The target is uL22c, a protein of the large subunit of the chloroplast ribosome. Its site is a mostly helical surface on which tyrosines and leucines lie among charged side chains, and the binder is a 76-residue minibinder. All structures and binding effects described here come from modelling, and none has been measured experimentally.

Target sequence: MINTKPPEIYALGQHISMSADKARRIIDRIRGRSYEETLLILELMPYRAAYPIFKLVYSAASNASYTLASNEANLVIIKAEVNEGPAIKKLKPRARGRCYPIKRPTCHITIVLKDISFYDSDSESVELNLLKKAR

Starting binder sequence: DDDDLSPEEREGKKNFKLQVKAFKLRRKVRAGASKKELKKIKKEARKIRKKAEKEFGKGSEHYGRIAKIAEEIENQ

This is the structural model for those sequences.
């Protein structure tokens, strides 16, 4: 008898140079998607916003492959969350020593992957319920 | 801005594009490609693999992951 939860691969992207609002729009589209679907969705979005998220998901998939010997075809994003980060303040020098502030928003993105092949026949039912909830 | 891309970020952009291209080709094969389409898709997969080799080198993770997908397609 095994009561151990299937392993989850967490990936945290800190200080991503994007507003939390913009990140959430993208994250909401990929939550509950397979790894392959996620990449295809990201490619349809503006590259500047999509690339940091791609990098995070790509790294998470690499970790899953290394740690669990997972096939990318079996990876699903079961959790995806965005938290607002600190704004990075910049001063642009001007003549006469004047500067004016520029704020660059940041966010933190959390992605959790799960390998659905870790489930037996019963786990197919569990994964389907997770995907329905992520809808 | 785009002009602020470091060399590492430029490499990542190339990897992203090649990964997506490879997945799109694999989806076409899995959706049922005609014999003519499959021949063309295999040619494209070969080009993607060669470009990944040139851009990332045969020892790299980026190449390895792209090559795995491309080889799956080429062996159809």
């Amino acid at each position: 008898m095994i009561n151990t939860k299937p392993p989850e691969i967490y990936a945290l992207g800190q200080h991503i140079s994007m507003s939390a609002d913009k990140a959430r729009r993208i994250i909401d589209r990929i939550r509950g998607r397979s790894y392959e679907e996620t990449l295809l969705i990201l490619e349809l979005m503006p590259y500047r916003a999509a690339y940091p998220i791609f990098k995070l998901v790509y790294s998470a998939a690499s970790n899953a492959s290394y740690t669990l010997a997972s096939n990318e075809a079996n990876l699903v994003i079961i959790k995806a969350e965005v938290n607002e980060g600190p704004a990075i303040k910049k001063l642009k020098p001007r003549a006469r020593g004047r500067c004016y502030p520029i704020k660059r928003p940041t966010c933190h993105i959390t992605i959790v992957l799960k390998d659905i092949s870790f489930y037996d026949s019963d786990s197919e039912s569990v994964e389907l319920n997770l995907l329905k909830k992520a809808r | 801005d785009d002009d602020d891309l470091s060399p590492e970020e430029r490499e990542g952009k190339k990897n992203f594009k090649l990964q997506v291209k490879a997945f799109k080709l694999r989806r076409k094969v899995r959706a049922g490609a005609s014999k003519k389409e499959l021949k063309k898709i295999k040619k494209e997969a070969r080009k993607i693999r060669k470009k990944a080799e040139k851009e990332f080198g045969k020892g790299s993770e980026h190449y390895g992951r792209i090559a795995k997908i491309a080889e799956e397609i080429e062996n159809q």

The site runs from target Y35 to A73. Binder helix 1 lies along target E36, L39, L40, E43, Y47, F54 and Y58, while helix 3 meets Y35, Y58 and S62. Each mutant is compared with the parent sequence, the best design up to that point.

## Mutant 1: V20→L

Binder V20, in helix 1, packs against target L39 and E43. With leucine here, predicted binding is reduced. L20 also reaches target L40, but binder F23 loses its packing with target E72, and binder R27 with target E36. The larger side chain may disturb how the helix sits.

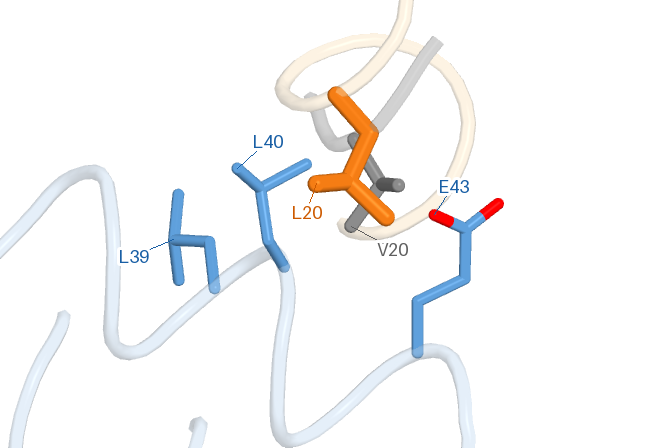
V20→L beside target L39, L40 and E43, with the old side chain gray, the new one orange and target residues blue. Here and below, any dashes link polar atoms that lie close in one sampled model; only those that persist from model to model count as bonds in the text.

## Mutant 2: R30→Q

Binder R30, further along helix 1, only grazes target E36. Predicted binding is essentially unchanged. Q30 is just as marginal a contact, so a positive charge seems unnecessary here.

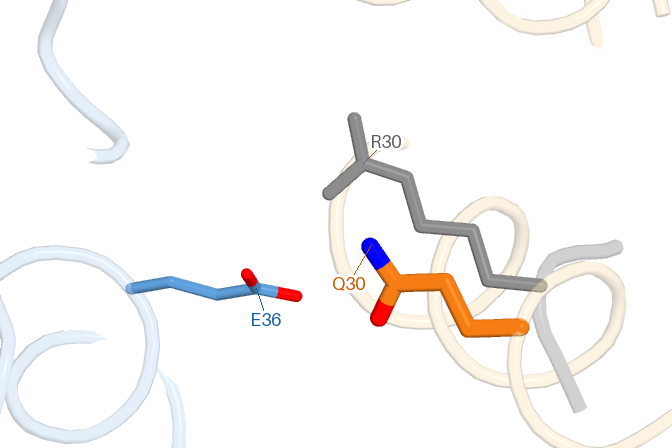
R30→Q beside target E36.

## Mutant 3: D2→E

Binder D2, in the N-terminal loop, makes faint contact with target R48. The mutation is computed to be neutral. E2 has no stable partner, consistent with a position outside the interface proper.

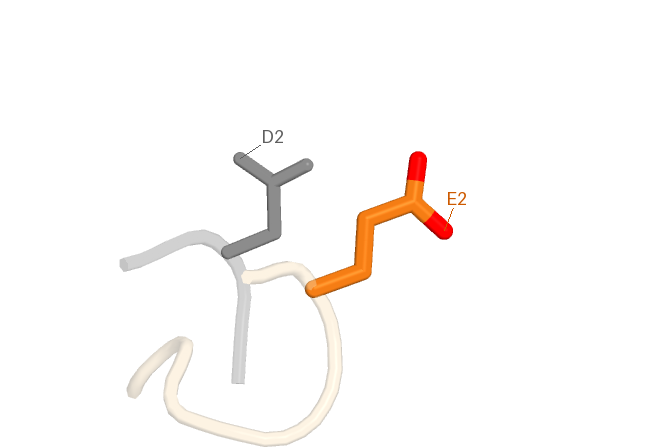
D2→E, with the old binder superposed on the new pose and no target residue near enough to draw.

## Mutant 4: K13→L

Binder K13, in helix 1, rests against target Y47. The mutant is a better predicted binder and becomes the parent sequence. L13 contacts both target Y47 and Y51, and a branched nonpolar side chain probably suits these rings. Nearby, binder F16 trades target Y47 for L39.

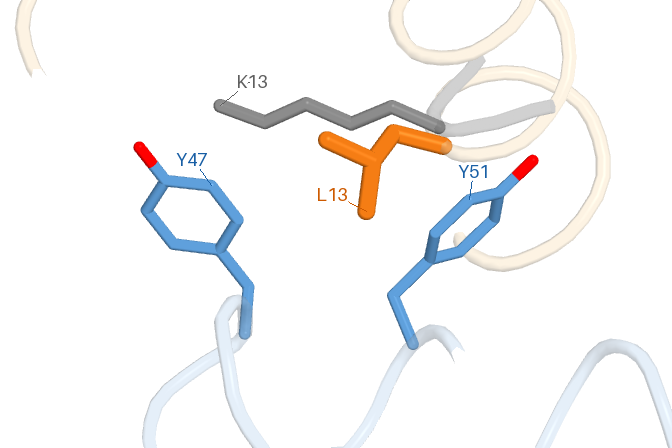
K13→L beside target Y47 and Y51.

## Mutant 5: V20→L, R27→Y and I69→V

In helix 1, binder V20 packs against target L39 and E43, and binder R27 lies on target L40 while forming a salt bridge with E36. Binder I69, in helix 3, brushes target E72. Predicted binding is greatly reduced. L20 keeps the valine's partners, Y27 keeps the packing but loses the salt bridge, and V69 has no persistent contact. V20→L is unfavorable alone, but the shares of the other two mutations cannot be separated.

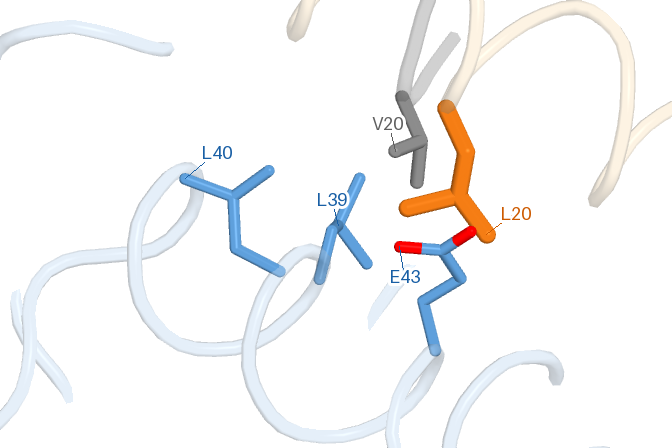
V20→L beside target L39, L40 and E43.

## Mutant 6: N15→E, F16→E and V20→L

All three positions are in helix 1. Binder N15 packs against and hydrogen-bonds to target Y58, binder F16 sits among target L39, L42, E43 and F54, and binder V20 touches target L39 and E43. The mutant is a much poorer predicted binder, and its position on the target cannot be modelled reliably. Burying a carboxylate at position 16, next to target E43, is a plausible cause, although that mutation is not isolated.

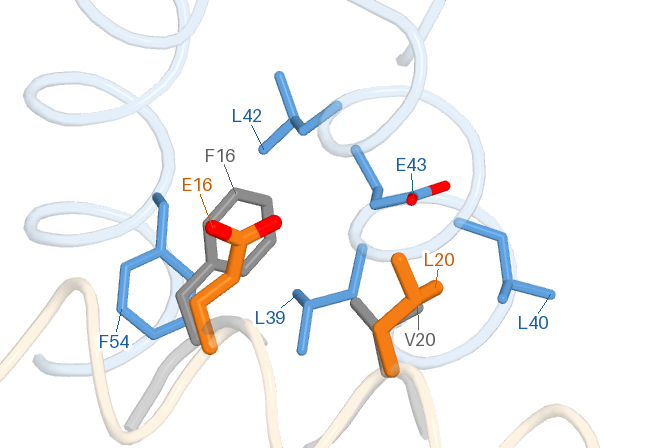
F16→E and V20→L superposed on the parent's pose, with target L39, L40, L42, E43 and F54.

## Mutant 7: R65→E

Binder R65, in helix 3, packs against target Y58 and S62 and hydrogen-bonds to Y35 and the Y58 backbone. The mutation is computed to be strongly unfavorable, leaving no dependable binding mode. Glutamate probably offers too little nonpolar surface to target Y58, and its charge may be repelled by target E72.

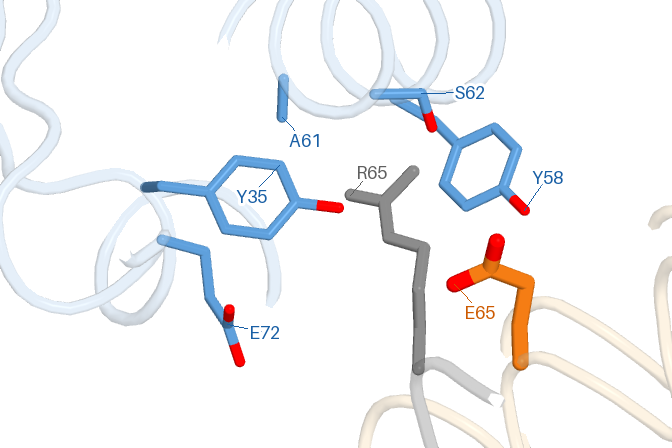
R65→E with target Y35, Y58, A61, S62 and E72.

## Mutant 8: G12→F

Binder G12, in helix 1, lies just within reach of target Y51 and F54. Predicted binding is reduced. F12 packs against target Y51, F54, K55 and Y58, but binder L13 loses Y51. The ring may crowd a close approach between the helices, so that added contacts do not yield a better fit.

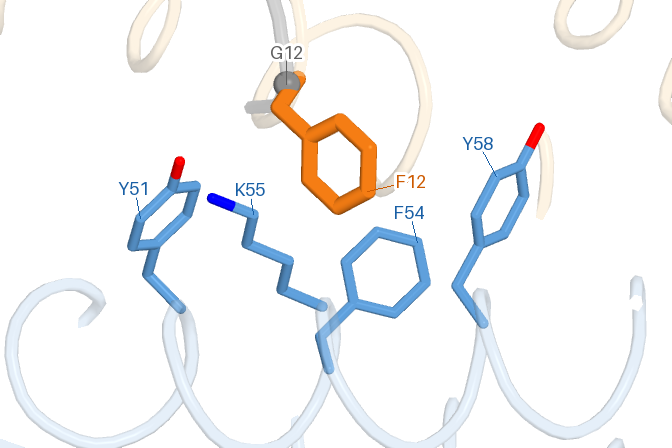
G12→F among target Y51, F54, K55 and Y58.

## Mutant 9: E9→R

Binder E9, early in helix 1, leans on target Y51. The charge reversal leaves predicted binding about the same. R9 keeps that contact, which suggests that the side chain's methylene groups matter more than its charge.

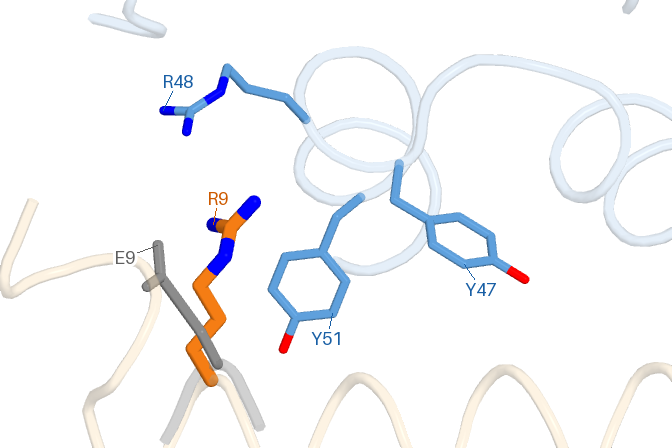
E9→R near target Y47, R48 and Y51.

## Mutant 10: I69→E

Binder I69, in helix 3, has only a slight contact with target E72. This mutant is a far poorer predicted binder. E69 lies close to both target E36 and E72, so repulsion between like charges is the likely reason. Even a peripheral position can be sensitive to charge.

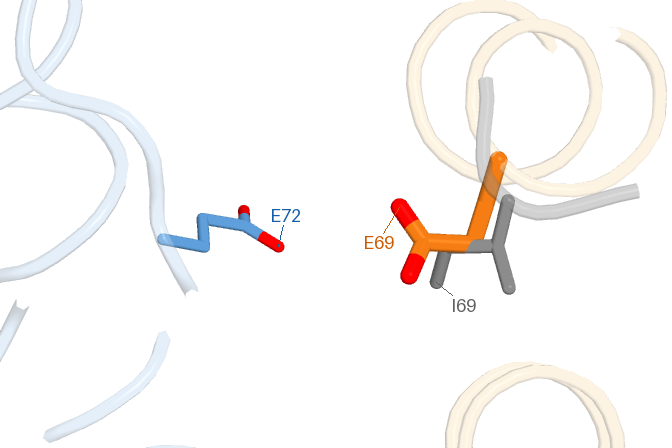
I69→E beside target E72.

## Mutant 11: F16→Y

Binder F16, in the middle of the helix 1 contact face, packs against target L39, L42, E43 and F54. Predicted binding is sharply reduced. Y16 keeps all four partners and adds hydrogen bonds to the backbone of target L39, L42 and E43, so the contacts alone do not explain the loss. The pocket may be too tight for the hydroxyl, or the cost of removing it from water too high.

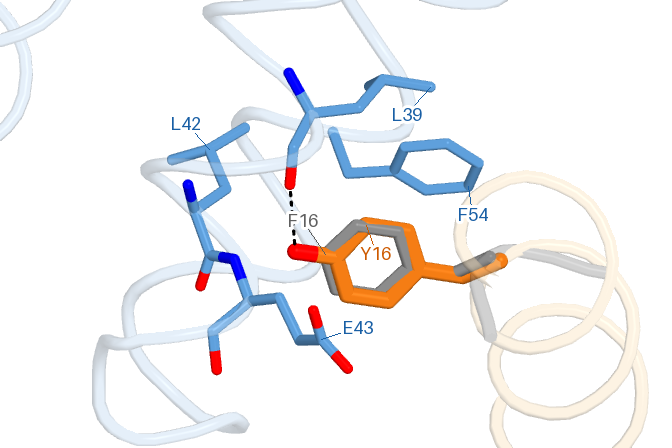
F16→Y among target L39, L42, E43 and F54.

## Mutant 12: F16→L

Binder F16, in that same pocket of target L39, L42, E43 and F54, is now replaced by leucine. Predicted binding is improved, and the mutation joins K13→L in the parent sequence. L16 exchanges target L42 for Y47 and keeps the other partners. Binder Q19 gains a hydrogen bond to target Y35 and packing with L39, and binder K17 replaces K24 in the salt bridge to target E43. A smaller nonpolar side chain probably lets helix 1 settle more comfortably.

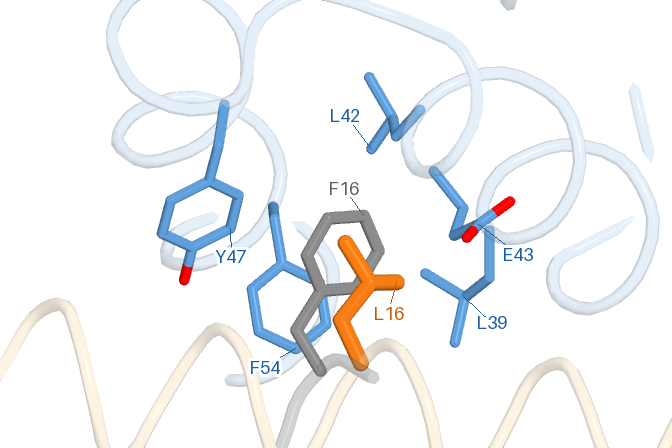
F16→L among target L39, L42, E43, Y47 and F54.

## Mutant 13: N15→V

Binder N15, in helix 1, now meets target Y58 through packing alone. Valine makes no appreciable difference to predicted binding, and the parent sequence stays. V15 touches both target F54 and Y58, a gain perhaps offset by contacts lost at binder Q19, F23 and R26.

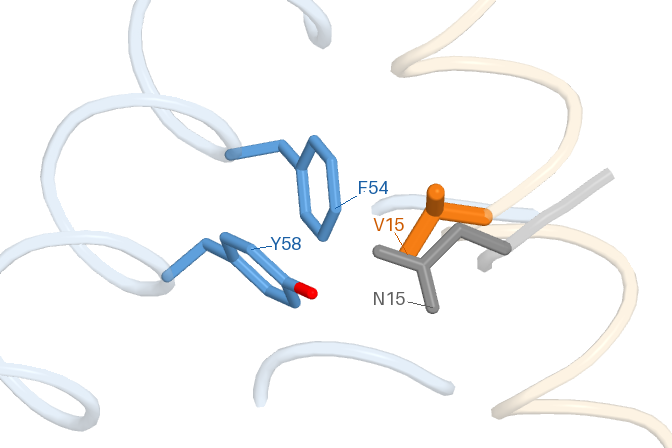
N15→V beside target F54 and Y58.

## Mutant 14: E9→D, G12→A and R65→A

Binder E9 packs against target Y51 and makes a backbone hydrogen bond with Y47, while binder G12 skims target Y47, Y51 and F54. In helix 3, binder R65 covers target Y58 and A61 and hydrogen-bonds to Y35, S62 and the Y58 backbone. The combination is computed to be highly unfavorable. D9 gives up the glutamate's contacts for a salt bridge with target K55, A12 only grazes target F54, and A65 retains just the packing with target Y58. Shortening positions 9 and 65 may strip away useful surface, but no single mutation can be assigned the loss.

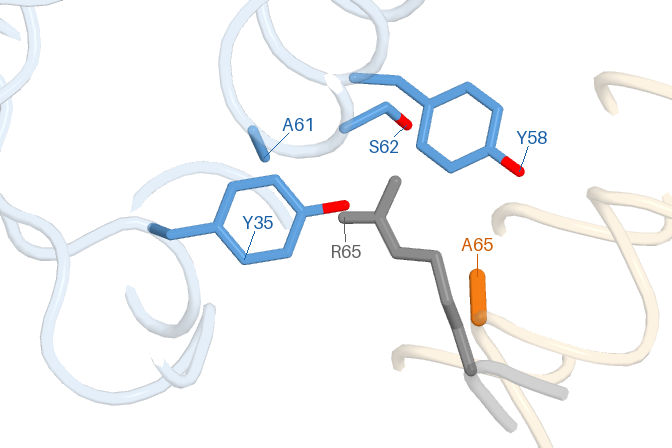
R65→A with target Y35, Y58, A61 and S62.

## Mutant 15: E8→P, R27→Q and K68→Y

Binder E8, near the start of helix 1, packs against and hydrogen-bonds to target Y51 and pairs with K55. Binder R27 pairs with target E36 and lies on L40, and binder K68, in helix 3, brushes target N71. Predicted binding is effectively unchanged. P8 hardly contacts target Y51, while Q27 hydrogen-bonds to target E36 and Y68 to target N71. Either the two lost salt bridges contribute little, or the new bonds compensate.

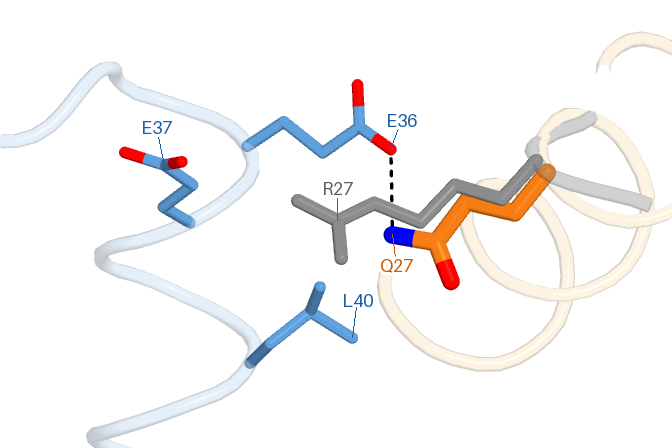
R27→Q near target E36, E37 and L40.

## Mutant 16: L13→K, N15→V and R65→M

Binder L13 packs against target Y47 and shares a backbone hydrogen bond with it, and binder N15 touches target Y58. Binder R65 covers target Y58 and A61, with hydrogen bonds to Y35, S62 and the Y58 backbone. The mutant is a better predicted binder and becomes the parent sequence, which restores the original K13.

K13 keeps the leucine's contacts, and V15 spans target F54 and Y58. M65 drops the arginine's hydrogen bonds and packs against target Y58, A61 and S62. Methionine may supply the reach that alanine lacks without the charge of glutamate. N15→V is neutral alone, but the other two mutations are not isolated in this background, so the gain belongs to the set.

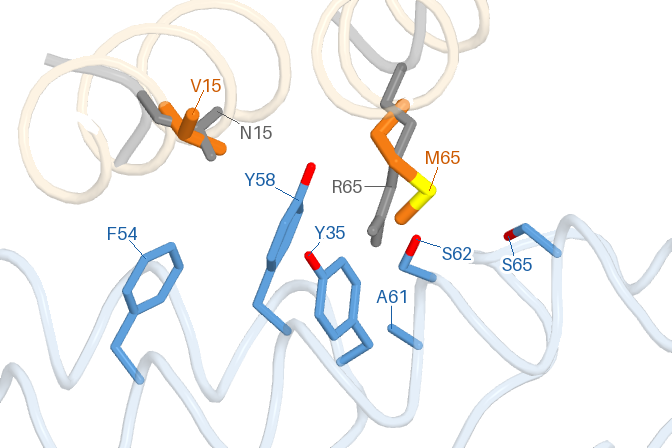
R65→M and N15→V with target Y35, F54, Y58, A61, S62 and S65.

## Mutant 17: L5→T, V15→L and K24→L

Binder L5, in the N-terminal loop, packs against target Y47 and R48. In helix 1, binder V15 contacts target F54 and Y58, and binder K24 rests on target L40. Predicted binding is markedly reduced. L15 and L24 keep their predecessors' partners, but T5 only grazes target R48, and binder E9 and K13 also lose their contacts with target Y47. This end of the binder seems to loosen, although any of the three mutations could contribute.

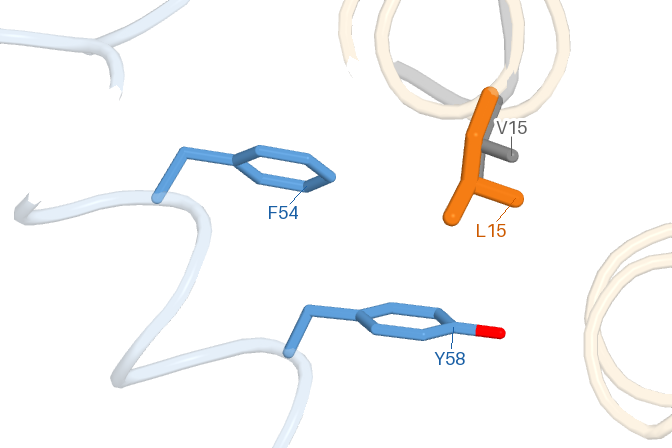
V15→L beside target F54 and Y58.

## Final design and preferences of the site

Mutant 16 is the best design overall. It differs from the start by N15→V, F16→L and R65→M, and it is a far better predicted binder, with a confidently modelled interface.

Final binder sequence: DDDDLSPEEREGKKVLKLQVKAFKLRRKVRAGASKKELKKIKKEARKIRKKAEKEFGKGSEHYGMIAKIAEEIENQ

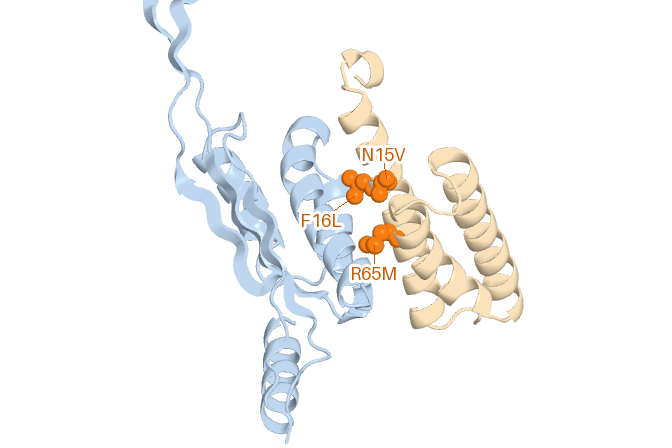
The final complex, with the target pale blue, the binder pale orange and side chains that differ from the start as orange spheres.

The predictions favor a closely fitted, largely nonpolar face on binder helix 1. Position 16, against target L39, E43, Y47 and F54, does best with leucine, ahead of phenylalanine and far ahead of tyrosine. Valine is preferred to leucine at position 20, and glycine to phenylalanine at 12. Position 15 accepts asparagine or valine against target Y58. In helix 3, position 65 appears to need a long side chain, methionine or arginine, that can lie across target Y58.

Binder L5, E9 and K13 cover target Y47, R48 and Y51, where packing seems to matter more than charge. Leucine at 13 is favorable in the starting background, but the best design does without it. Binder Q19, F23, R26 and H62 complete the interface around target Y35, E36, L39, Y58 and E72, although none is mutated here.

The predictions argue against acidic residues at binder positions 65 and 69, near the target's glutamates, and against extra bulk at 12, 16 and 20, even when it adds contacts or hydrogen bonds.